Side-chain changes in a nanobody against a Campylobacterales baseplate assembly protein

The site on this baseplate assembly protein from Campylobacterales poses a problem of mixed chemistry. Strands, loops and part of a helix place aromatic and aliphatic side chains among polar and charged ones. A binder has to cover the oily patches while giving hydrogen-bond partners to the polar groups it takes away from water. All structures and outcomes here are model predictions, and none has been measured.

Target sequence: MMKSIYLNSSSNTKFFSASEQESFNRILSTNLGSRVVRPYFGSELYTLIDGNMDDEWRLKFKKFTLEAFYDENHIPWDKRLNPSGVNITKLNATKNEVYTSIDFDKYSVETLMGGF

Starting nanobody sequence: EVQLLESGGGLVQAGDSLRLSCAASGRTSGLVAYGWFRQAPGKEREFVAAISLASGSTYYADSVKGRFTISRDNAKNTVYLQMNSLKPEDTAIYYCAAAGYIVSGSIGYPEGYQYWGQGTQVTVSS

The predicted pose of the binder on its target:
Amino acid sequence: MMKSIYLNSSSNTKFFSASEQESFNRILSTNLGSRVVRPYFGSELYTLIDGNMDDEWRLKFKKFTLEAFYDENHIPWDKRLNPSGVNITKLNATKNEVYTSIDFDKYSVETLMGGF
Amino acid sequence: EVQLLESGGGLVQAGDSLRLSCAASGRTSGLVAYGWFRQAPGKEREFVAAISLASGSTYYADSVKGRFTISRDNAKNTVYLQMNSLKPEDTAIYYCAAAGYIVSGSIGYPEGYQYWGQGTQVTVSS
């Protein structure tokens, strides 16, 4: 059942700066192998291409997506972008769409990841 | 890159209905939300309605409660705003917006959206 939600004008929300937005998009859209980053952290999302989206696949997706934000020493590539978790909010294997929530300390970011 | 083109605006009488359309093109497979915003002369752009593509939830400004309905046709990459019981206060340029990501809490704010249309004028005469 779809919900209709009426919004009042009050908000405690985070907005990305232009440079934060560019960095976020780059980290998630980059083929880590093509960027010459640490291969076993950044290139592993590609291993999920054409896979069955079962429980094991979903666990790997969350792990590899989170790891994309960090280097081999677990230091964020961008200190402003240091997520603590990744969740799948909607998965449509027929359309190769994964609606993803990336959790930070005080906020989350919903994004769509595809190409699997 | 995503391009948005609004249509369906016009001049109508108070009490009339009007349906706005927003056709999205380009790399639309990465979108997670659509929104409608409006701007009356001399005012800031204000939130009207939004839809999350992940949850299907719809969001509305209090000022349009019960009168406007946002919907989408996923196959055509088109979002609609059905506007019923129009009032002169609804007169504005209506903008379609789309987001490739949404930071929590930002769905009702212009700053939460990365792509914008050029707008379509809606004029409601008394």

Residues are numbered sequentially along each chain, with no antibody numbering scheme. At the start, the binder's Val32 in CDR1 and Leu53 and Ala54 in CDR2 gather around target Tyr99. CDR3 runs alongside the target strand from Ser108 to Thr111 and also reaches target Phe15, Phe16 and Gln21. Each mutant is made from, and compared with, the working design, which is the best one up to that point.

With V32I in CDR1, computed binding goes down sharply. The binder's Val32 sits against target Tyr99, Thr111 and Leu112, whereas the isoleucine mutant cannot be placed reliably on the target. Isoleucine keeps the branched, nonpolar character and adds just one carbon, which suggests that the space is already filled. Valine stays.

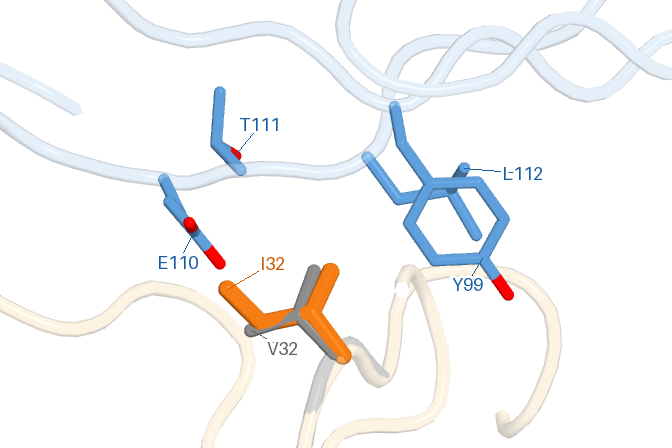
V32I is overlaid on the earlier pose near target Tyr99, Glu110, Thr111 and Leu112, with the old side chain gray, the new one orange and target residues blue. The close-ups each come from a single predicted structure, whose polar contacts are dashed; the description keeps to bonds found in a majority of the models.

The CDR3 mutant Y109W is predicted to bind much more weakly. The binder's Tyr109 rests against target Phe15, and with tryptophan the complex has no dependable arrangement. Both residues are aromatic, so the wider double ring or the missing hydroxyl may be responsible. Tyrosine is kept.

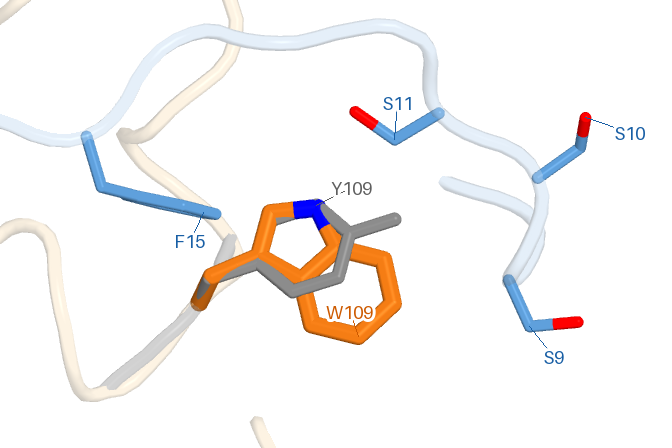
Y109W is superimposed on the earlier pose, with target Ser9, Ser10, Ser11 and Phe15.

G105N, also in CDR3, leaves computed binding about level. The binder's Gly105 only grazes target Thr13, and asparagine brushes Ser10, Asn12 and Thr13 without making a firm contact. There seems to be room for an amide beside this polar loop, but little to gain from it. The change is not adopted.

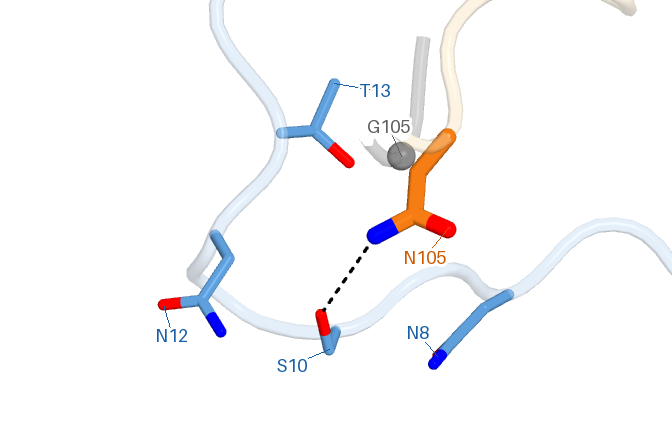
G105N is shown with target Asn8, Ser10, Asn12 and Thr13.

Next door, S104Q comes out behind in the prediction. The binder's Ser104 pairs its backbone with that of target Ser108 and makes a further hydrogen bond to the same backbone. The position of the glutamine mutant is uncertain. A short hydroxyl can reach a neighbouring main chain, while a longer, more flexible amide would probably overshoot it. Serine remains.

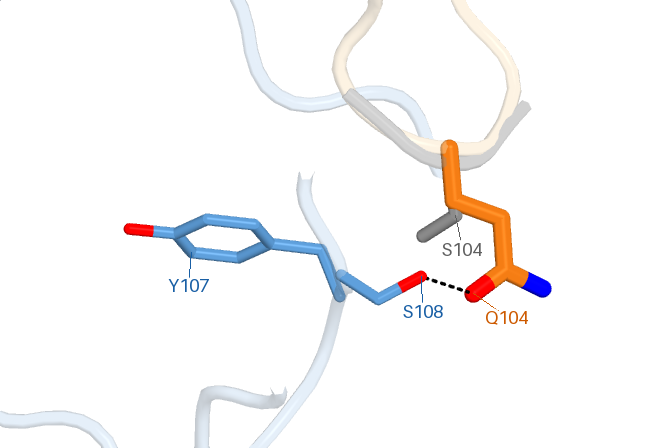
S104Q is shown with target Tyr107 and Ser108.

V32Y, in CDR1, falls far behind in the prediction. Valine's contacts with target Tyr99, Thr111 and Leu112 give way to a complex with no trustworthy geometry. A ring might seem a natural partner for Tyr99, but this result and V32I together suggest a snug site with no allowance for a larger residue. The working design is unchanged.

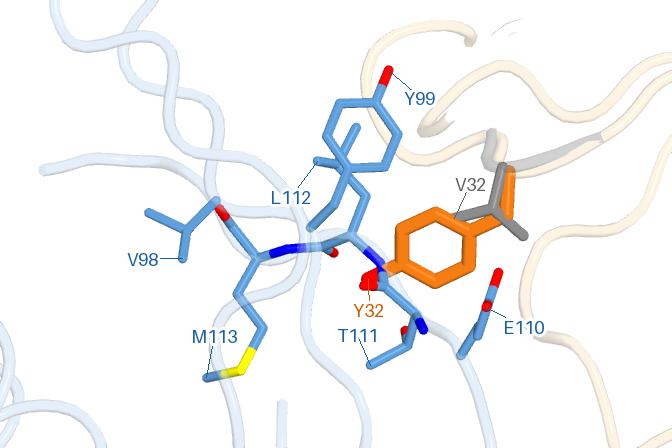
V32Y is overlaid on the earlier pose among target Val98, Tyr99, Glu110, Thr111, Leu112 and Met113.

With S29F in CDR1, computed binding goes up. The binder's Ser29 hardly reaches target Leu112, while phenylalanine lies against both Leu112 and Gly114. The ring probably helps by covering nonpolar surface that serine leaves open, and a glycine lets it approach the backbone closely. In CDR3, Ser104 now also nestles against target Ser108, and the backbone of Gly105 hydrogen-bonds to target Thr13. This mutant becomes the working design.

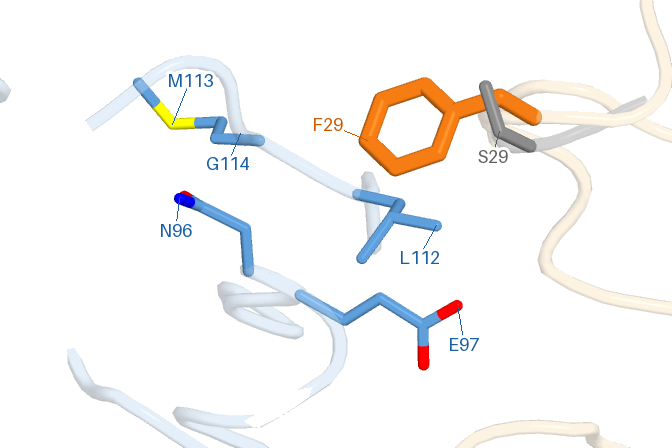
S29F is shown with target Asn96, Glu97, Leu112, Met113 and Gly114.

S52R in CDR2 is predicted to bind far more weakly. The binder's Ser52 lies at the edge of contact with target Glu110, so arginine might be expected to form a salt bridge. The mutant has no convincing placement, however. The long side chain may simply not fit, whatever its charge offers. Ser52 is retained.

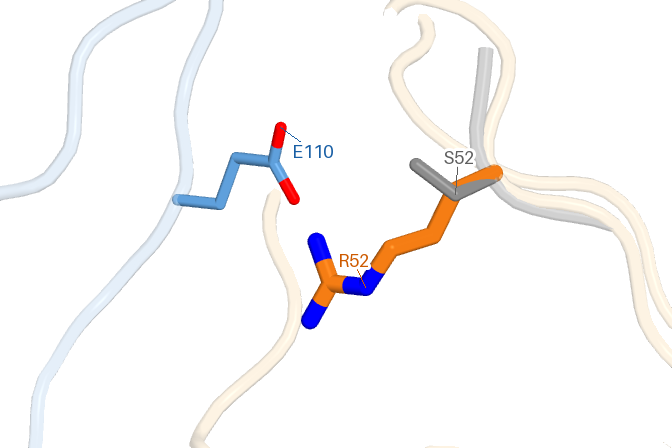
S52R is superimposed on the earlier pose beside target Glu110.

For I102W in CDR3, computed binding drops steeply. The binder's Ile102 makes a main-chain hydrogen bond with target Glu110, and the tryptophan mutant cannot be located on the target with confidence. Although that bond does not use the side chain, a bulky indole could keep the two backbones from meeting. The change is discarded.

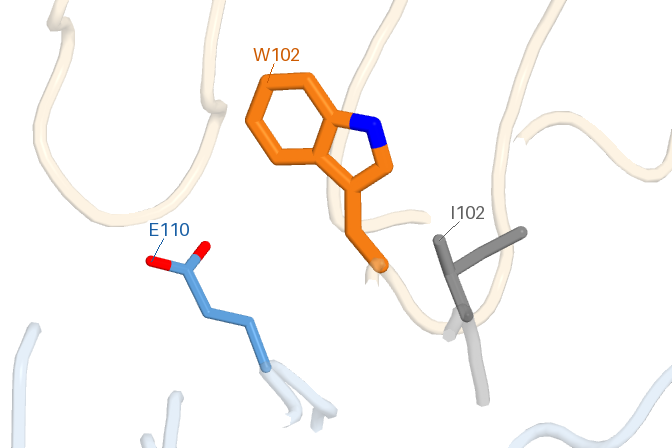
I102W is shown with target Glu110.

Y101N in CDR3 comes out far ahead in the prediction. The binder's Tyr101 lies against target Phe16, Gln21 and Val109 and hydrogen-bonds to Gln21. Asparagine gives up Phe16 and that bond, stays against Gln21 and Val109, reaches Phe24, and hydrogen-bonds to Asn25 and Thr111. A compact amide can both donate and accept, and it seems to suit the polar groups where the target's helix meets its strand. Elsewhere, binder Val32 gains contact with target Glu110, and the bond from Gly105 to target Thr13 disappears. Asn101 joins Phe29 in the working design.

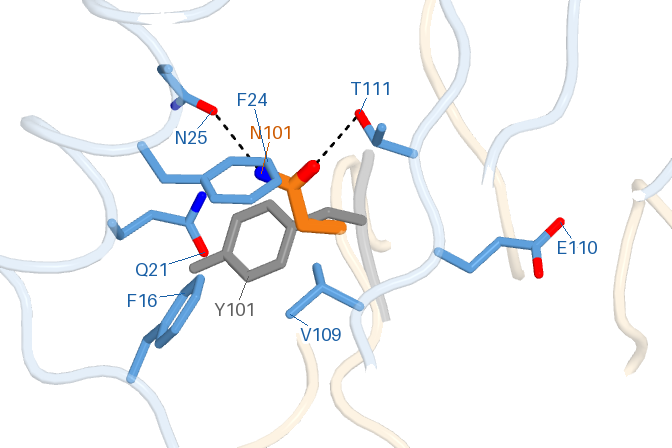
Y101N is shown with target Phe16, Gln21, Phe24, Asn25, Val109, Glu110 and Thr111.

F29D in CDR1 is predicted to bind more weakly. In the working design, Phe29 touches target Leu32 as well as Leu112 and Gly114. Aspartate only skims target Glu97 and Leu112. It removes the nonpolar cover and brings a negative charge near a glutamate, and either could be costly. Like the serine comparison, this points to a preference for a large hydrophobic group, and Phe29 stays.

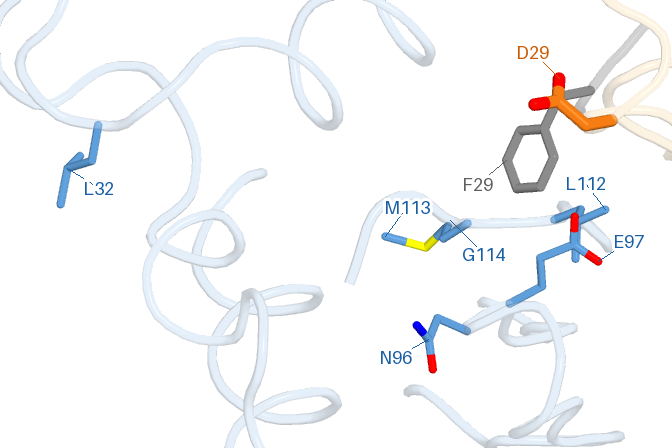
F29D is shown with target Leu32, Asn96, Glu97, Leu112, Met113 and Gly114.

The CDR1 change L31I makes no clear difference to computed binding. Leucine and isoleucine both sit at the fringe of target Tyr99 and Leu112, so moving the branch point probably matters little. Binder Val32 loses its contact with target Glu110, with no evident penalty. The working design keeps leucine.

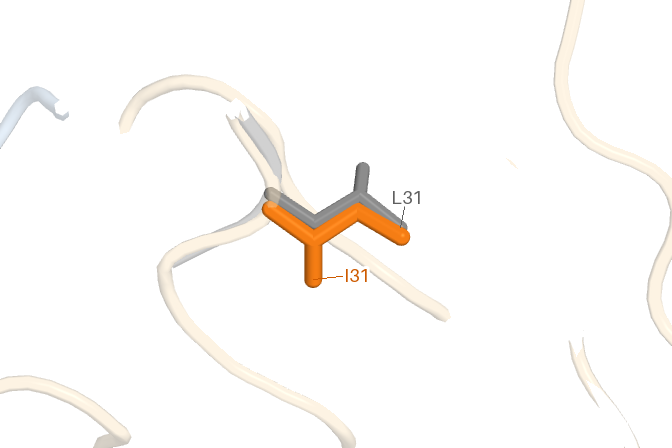
L31I is shown with no target residue near enough to be drawn.

A mutant combining L31I in CDR1, S57K in CDR2 and I102L in CDR3 is predicted to bind more tightly. Binder residue 31 remains marginal. Ser57 just reaches target Lys3, and Lys57 makes similarly light contact with Met2, Lys3 and Ile5. Leu102 preserves the main-chain bond to target Glu110, with a side chain the same size as isoleucine. Elsewhere in the binder, Phe29 adds target Met113, Thr58 gains a hydrogen bond to the backbone of target Lys3, and Asn101 loses target Val109. These small adjustments may account for the gain, but no one change can be credited, and L31I alone was neutral. All three are carried into the working design.

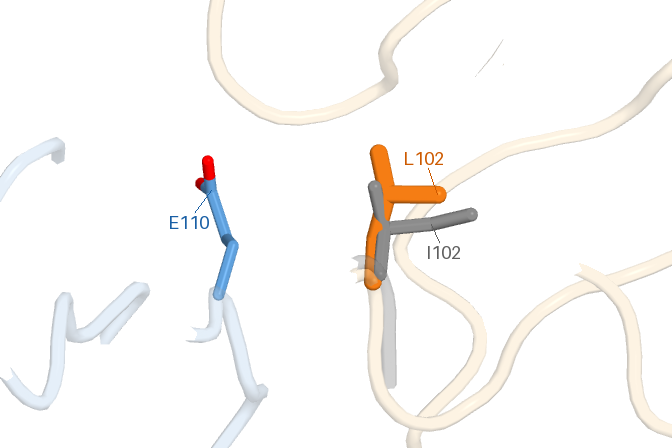
I102L is shown with target Glu110.

With I31A in CDR1 and N101F and V103S in CDR3, computed binding goes down a long way. The binder's Ala31 is as peripheral as isoleucine. Phe101 spreads over target Thr13, Phe16, Gln21, Phe24, Val109 and Thr111, but cannot make asparagine's hydrogen bonds to Asn25 and Thr111. Binder Val103 lies against target Lys14, Phe16 and Tyr107, whereas serine hydrogen-bonds to Thr13 and touches Phe15. Binder Phe29 also loses target Gly114, and Ser104 sits less closely against target Ser108. The result agrees with the earlier preference for an amide over a ring at 101, though the three effects cannot be separated. None of the changes is kept.

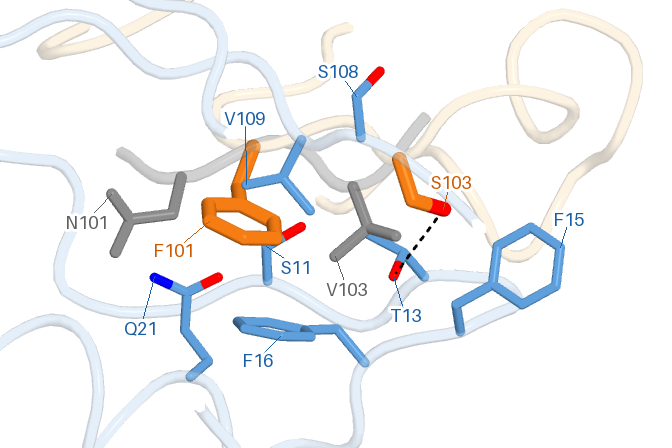
N101F and V103S are shown with target Ser11, Thr13, Phe15, Phe16, Gln21, Ser108 and Val109.

G56D in CDR2, together with V103L and E111S in CDR3, lands well behind in the prediction, by a large margin. The binder's Gly56 only grazes target Met2, while aspartate forms a salt bridge with target Lys90. Leu103 keeps valine's contacts with target Phe16 and Tyr107, leaves Lys14, and adds Phe15 and Val109. Binder Glu111 rests on target Phe15, but serine finds no lasting partner. The nanobody also settles differently, and Phe29 comes away from target Leu112, Met113 and Gly114. That loss may outweigh the salt bridge, although it is unclear which change causes the movement. The working design stands.

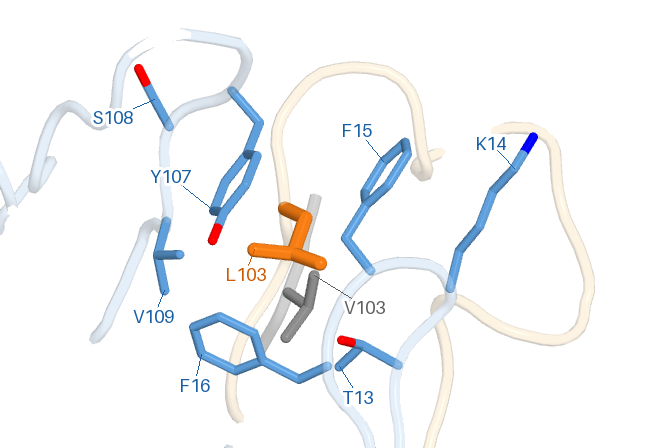
V103L is shown with target Thr13, Lys14, Phe15, Phe16, Tyr107, Ser108 and Val109.

The mutant carrying I31M in CDR1, A54W in CDR2 and Q114T in CDR3 is predicted to bind much more weakly. The binder's Met31 retains only a faint touch on target Leu112. Ala54 meets target Tyr99, and tryptophan extends that footprint to Thr89, Thr100, Ser101, Glu110 and Thr111. Binder Gln114 lies against target Gln21, which the shorter threonine scarcely reaches. Meanwhile, binder Phe29 loses target Leu112, and Val32 loses target Tyr99 and Glu110. The indole may be wedging CDR1 away while covering mostly polar residues, but it is not tested alone. All three changes are dropped.

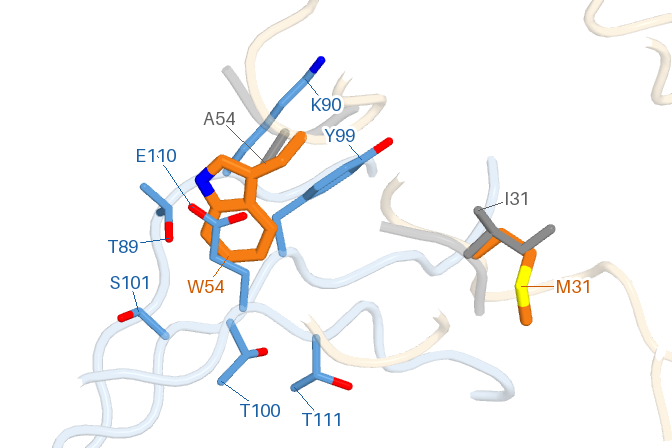
A54W and I31M are shown with target Thr89, Lys90, Tyr99, Thr100, Ser101, Glu110 and Thr111.

Computed binding goes down with G105S in CDR3. Serine sits more firmly against target Thr13 than the binder's glycine does, so the contacts do not explain the decline. Size alone is an unlikely reason, because the larger asparagine was neutral in the starting design. Gly105 remains.

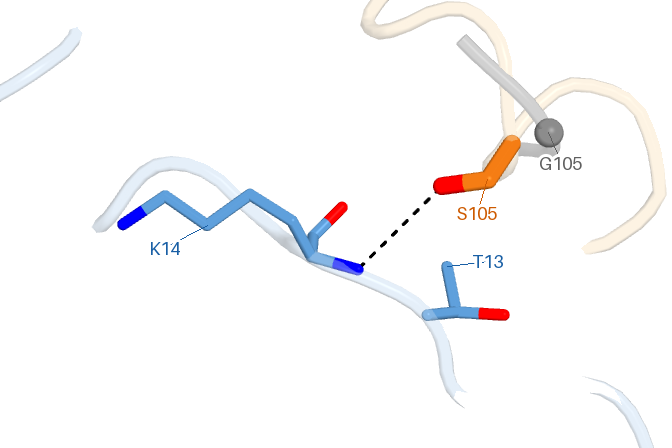
G105S is shown with target Thr13 and Lys14.

A54P in CDR2 comes out behind in the prediction. Proline keeps alanine's contact with target Tyr99 and adds Glu110. Farther along the binder, however, Thr58 loses a hydrogen bond to the backbone of target Lys3, and framework Tyr60 loses contact with target Tyr6. Proline restricts the backbone and may bend CDR2 enough to disturb this neighbouring stretch. Alanine is kept.

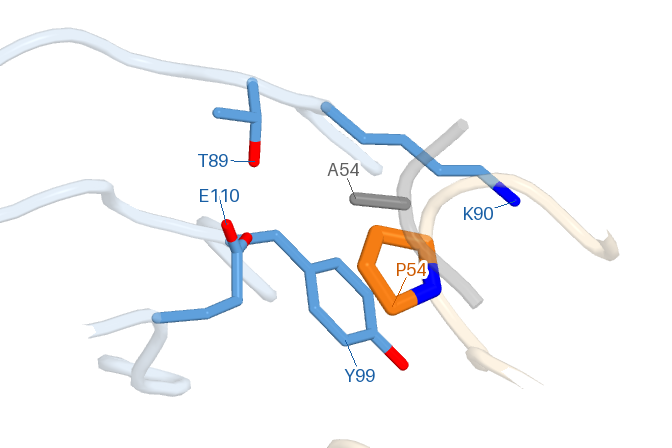
A54P is shown with target Thr89, Lys90, Tyr99 and Glu110.

The best design overall carries S29F, L31I, S57K, Y101N and I102L. It is predicted to bind much more tightly than the starting nanobody, and its interface is modelled with confidence.

Final nanobody sequence: EVQLLESGGGLVQAGDSLRLSCAASGRTFGIVAYGWFRQAPGKEREFVAAISLASGKTYYADSVKGRFTISRDNAKNTVYLQMNSLKPEDTAIYYCAAAGNLVSGSIGYPEGYQYWGQGTQVTVSS

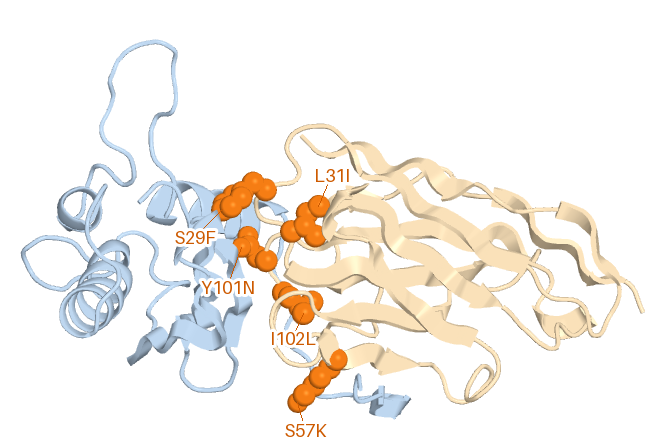
The whole final complex is shown with the target pale blue, the binder pale orange, and side chains that differ from the start as orange spheres.

The predictions favor a binder that pairs its backbone with two target strands. In CDR3, Leu102 and Ser104 bond to target Glu110 and Ser108, with a medium aliphatic side chain at 102 and a short hydroxyl at 104. On the other side, binder Thr58 and Tyr60 bond along target Lys3, Ile5 and Leu7, supported by nearby contacts from Phe47, Tyr59 and Lys65, although none of these binder residues was varied.

Around this frame, the clearest predicted gains come from a small amide at binder position 101, bonding to target Asn25 and Thr111, and a hydrophobic ring at 29, covering target Leu112 through Gly114. The models also favor valine at 32 and alanine at 54 beside target Tyr99, and tyrosine at 109 against target Phe15. Valine at 103, against target Phe16 and Tyr107, is worth keeping on weaker evidence, since it was only changed in combination.

The predictions argue against added bulk at binder positions 32, 52, 102, 104 and 109, aspartate at 29, proline at 54 and serine at 105. They also disfavor combinations that gain a salt bridge or a broader local footprint while loosening CDR1's hold on the target.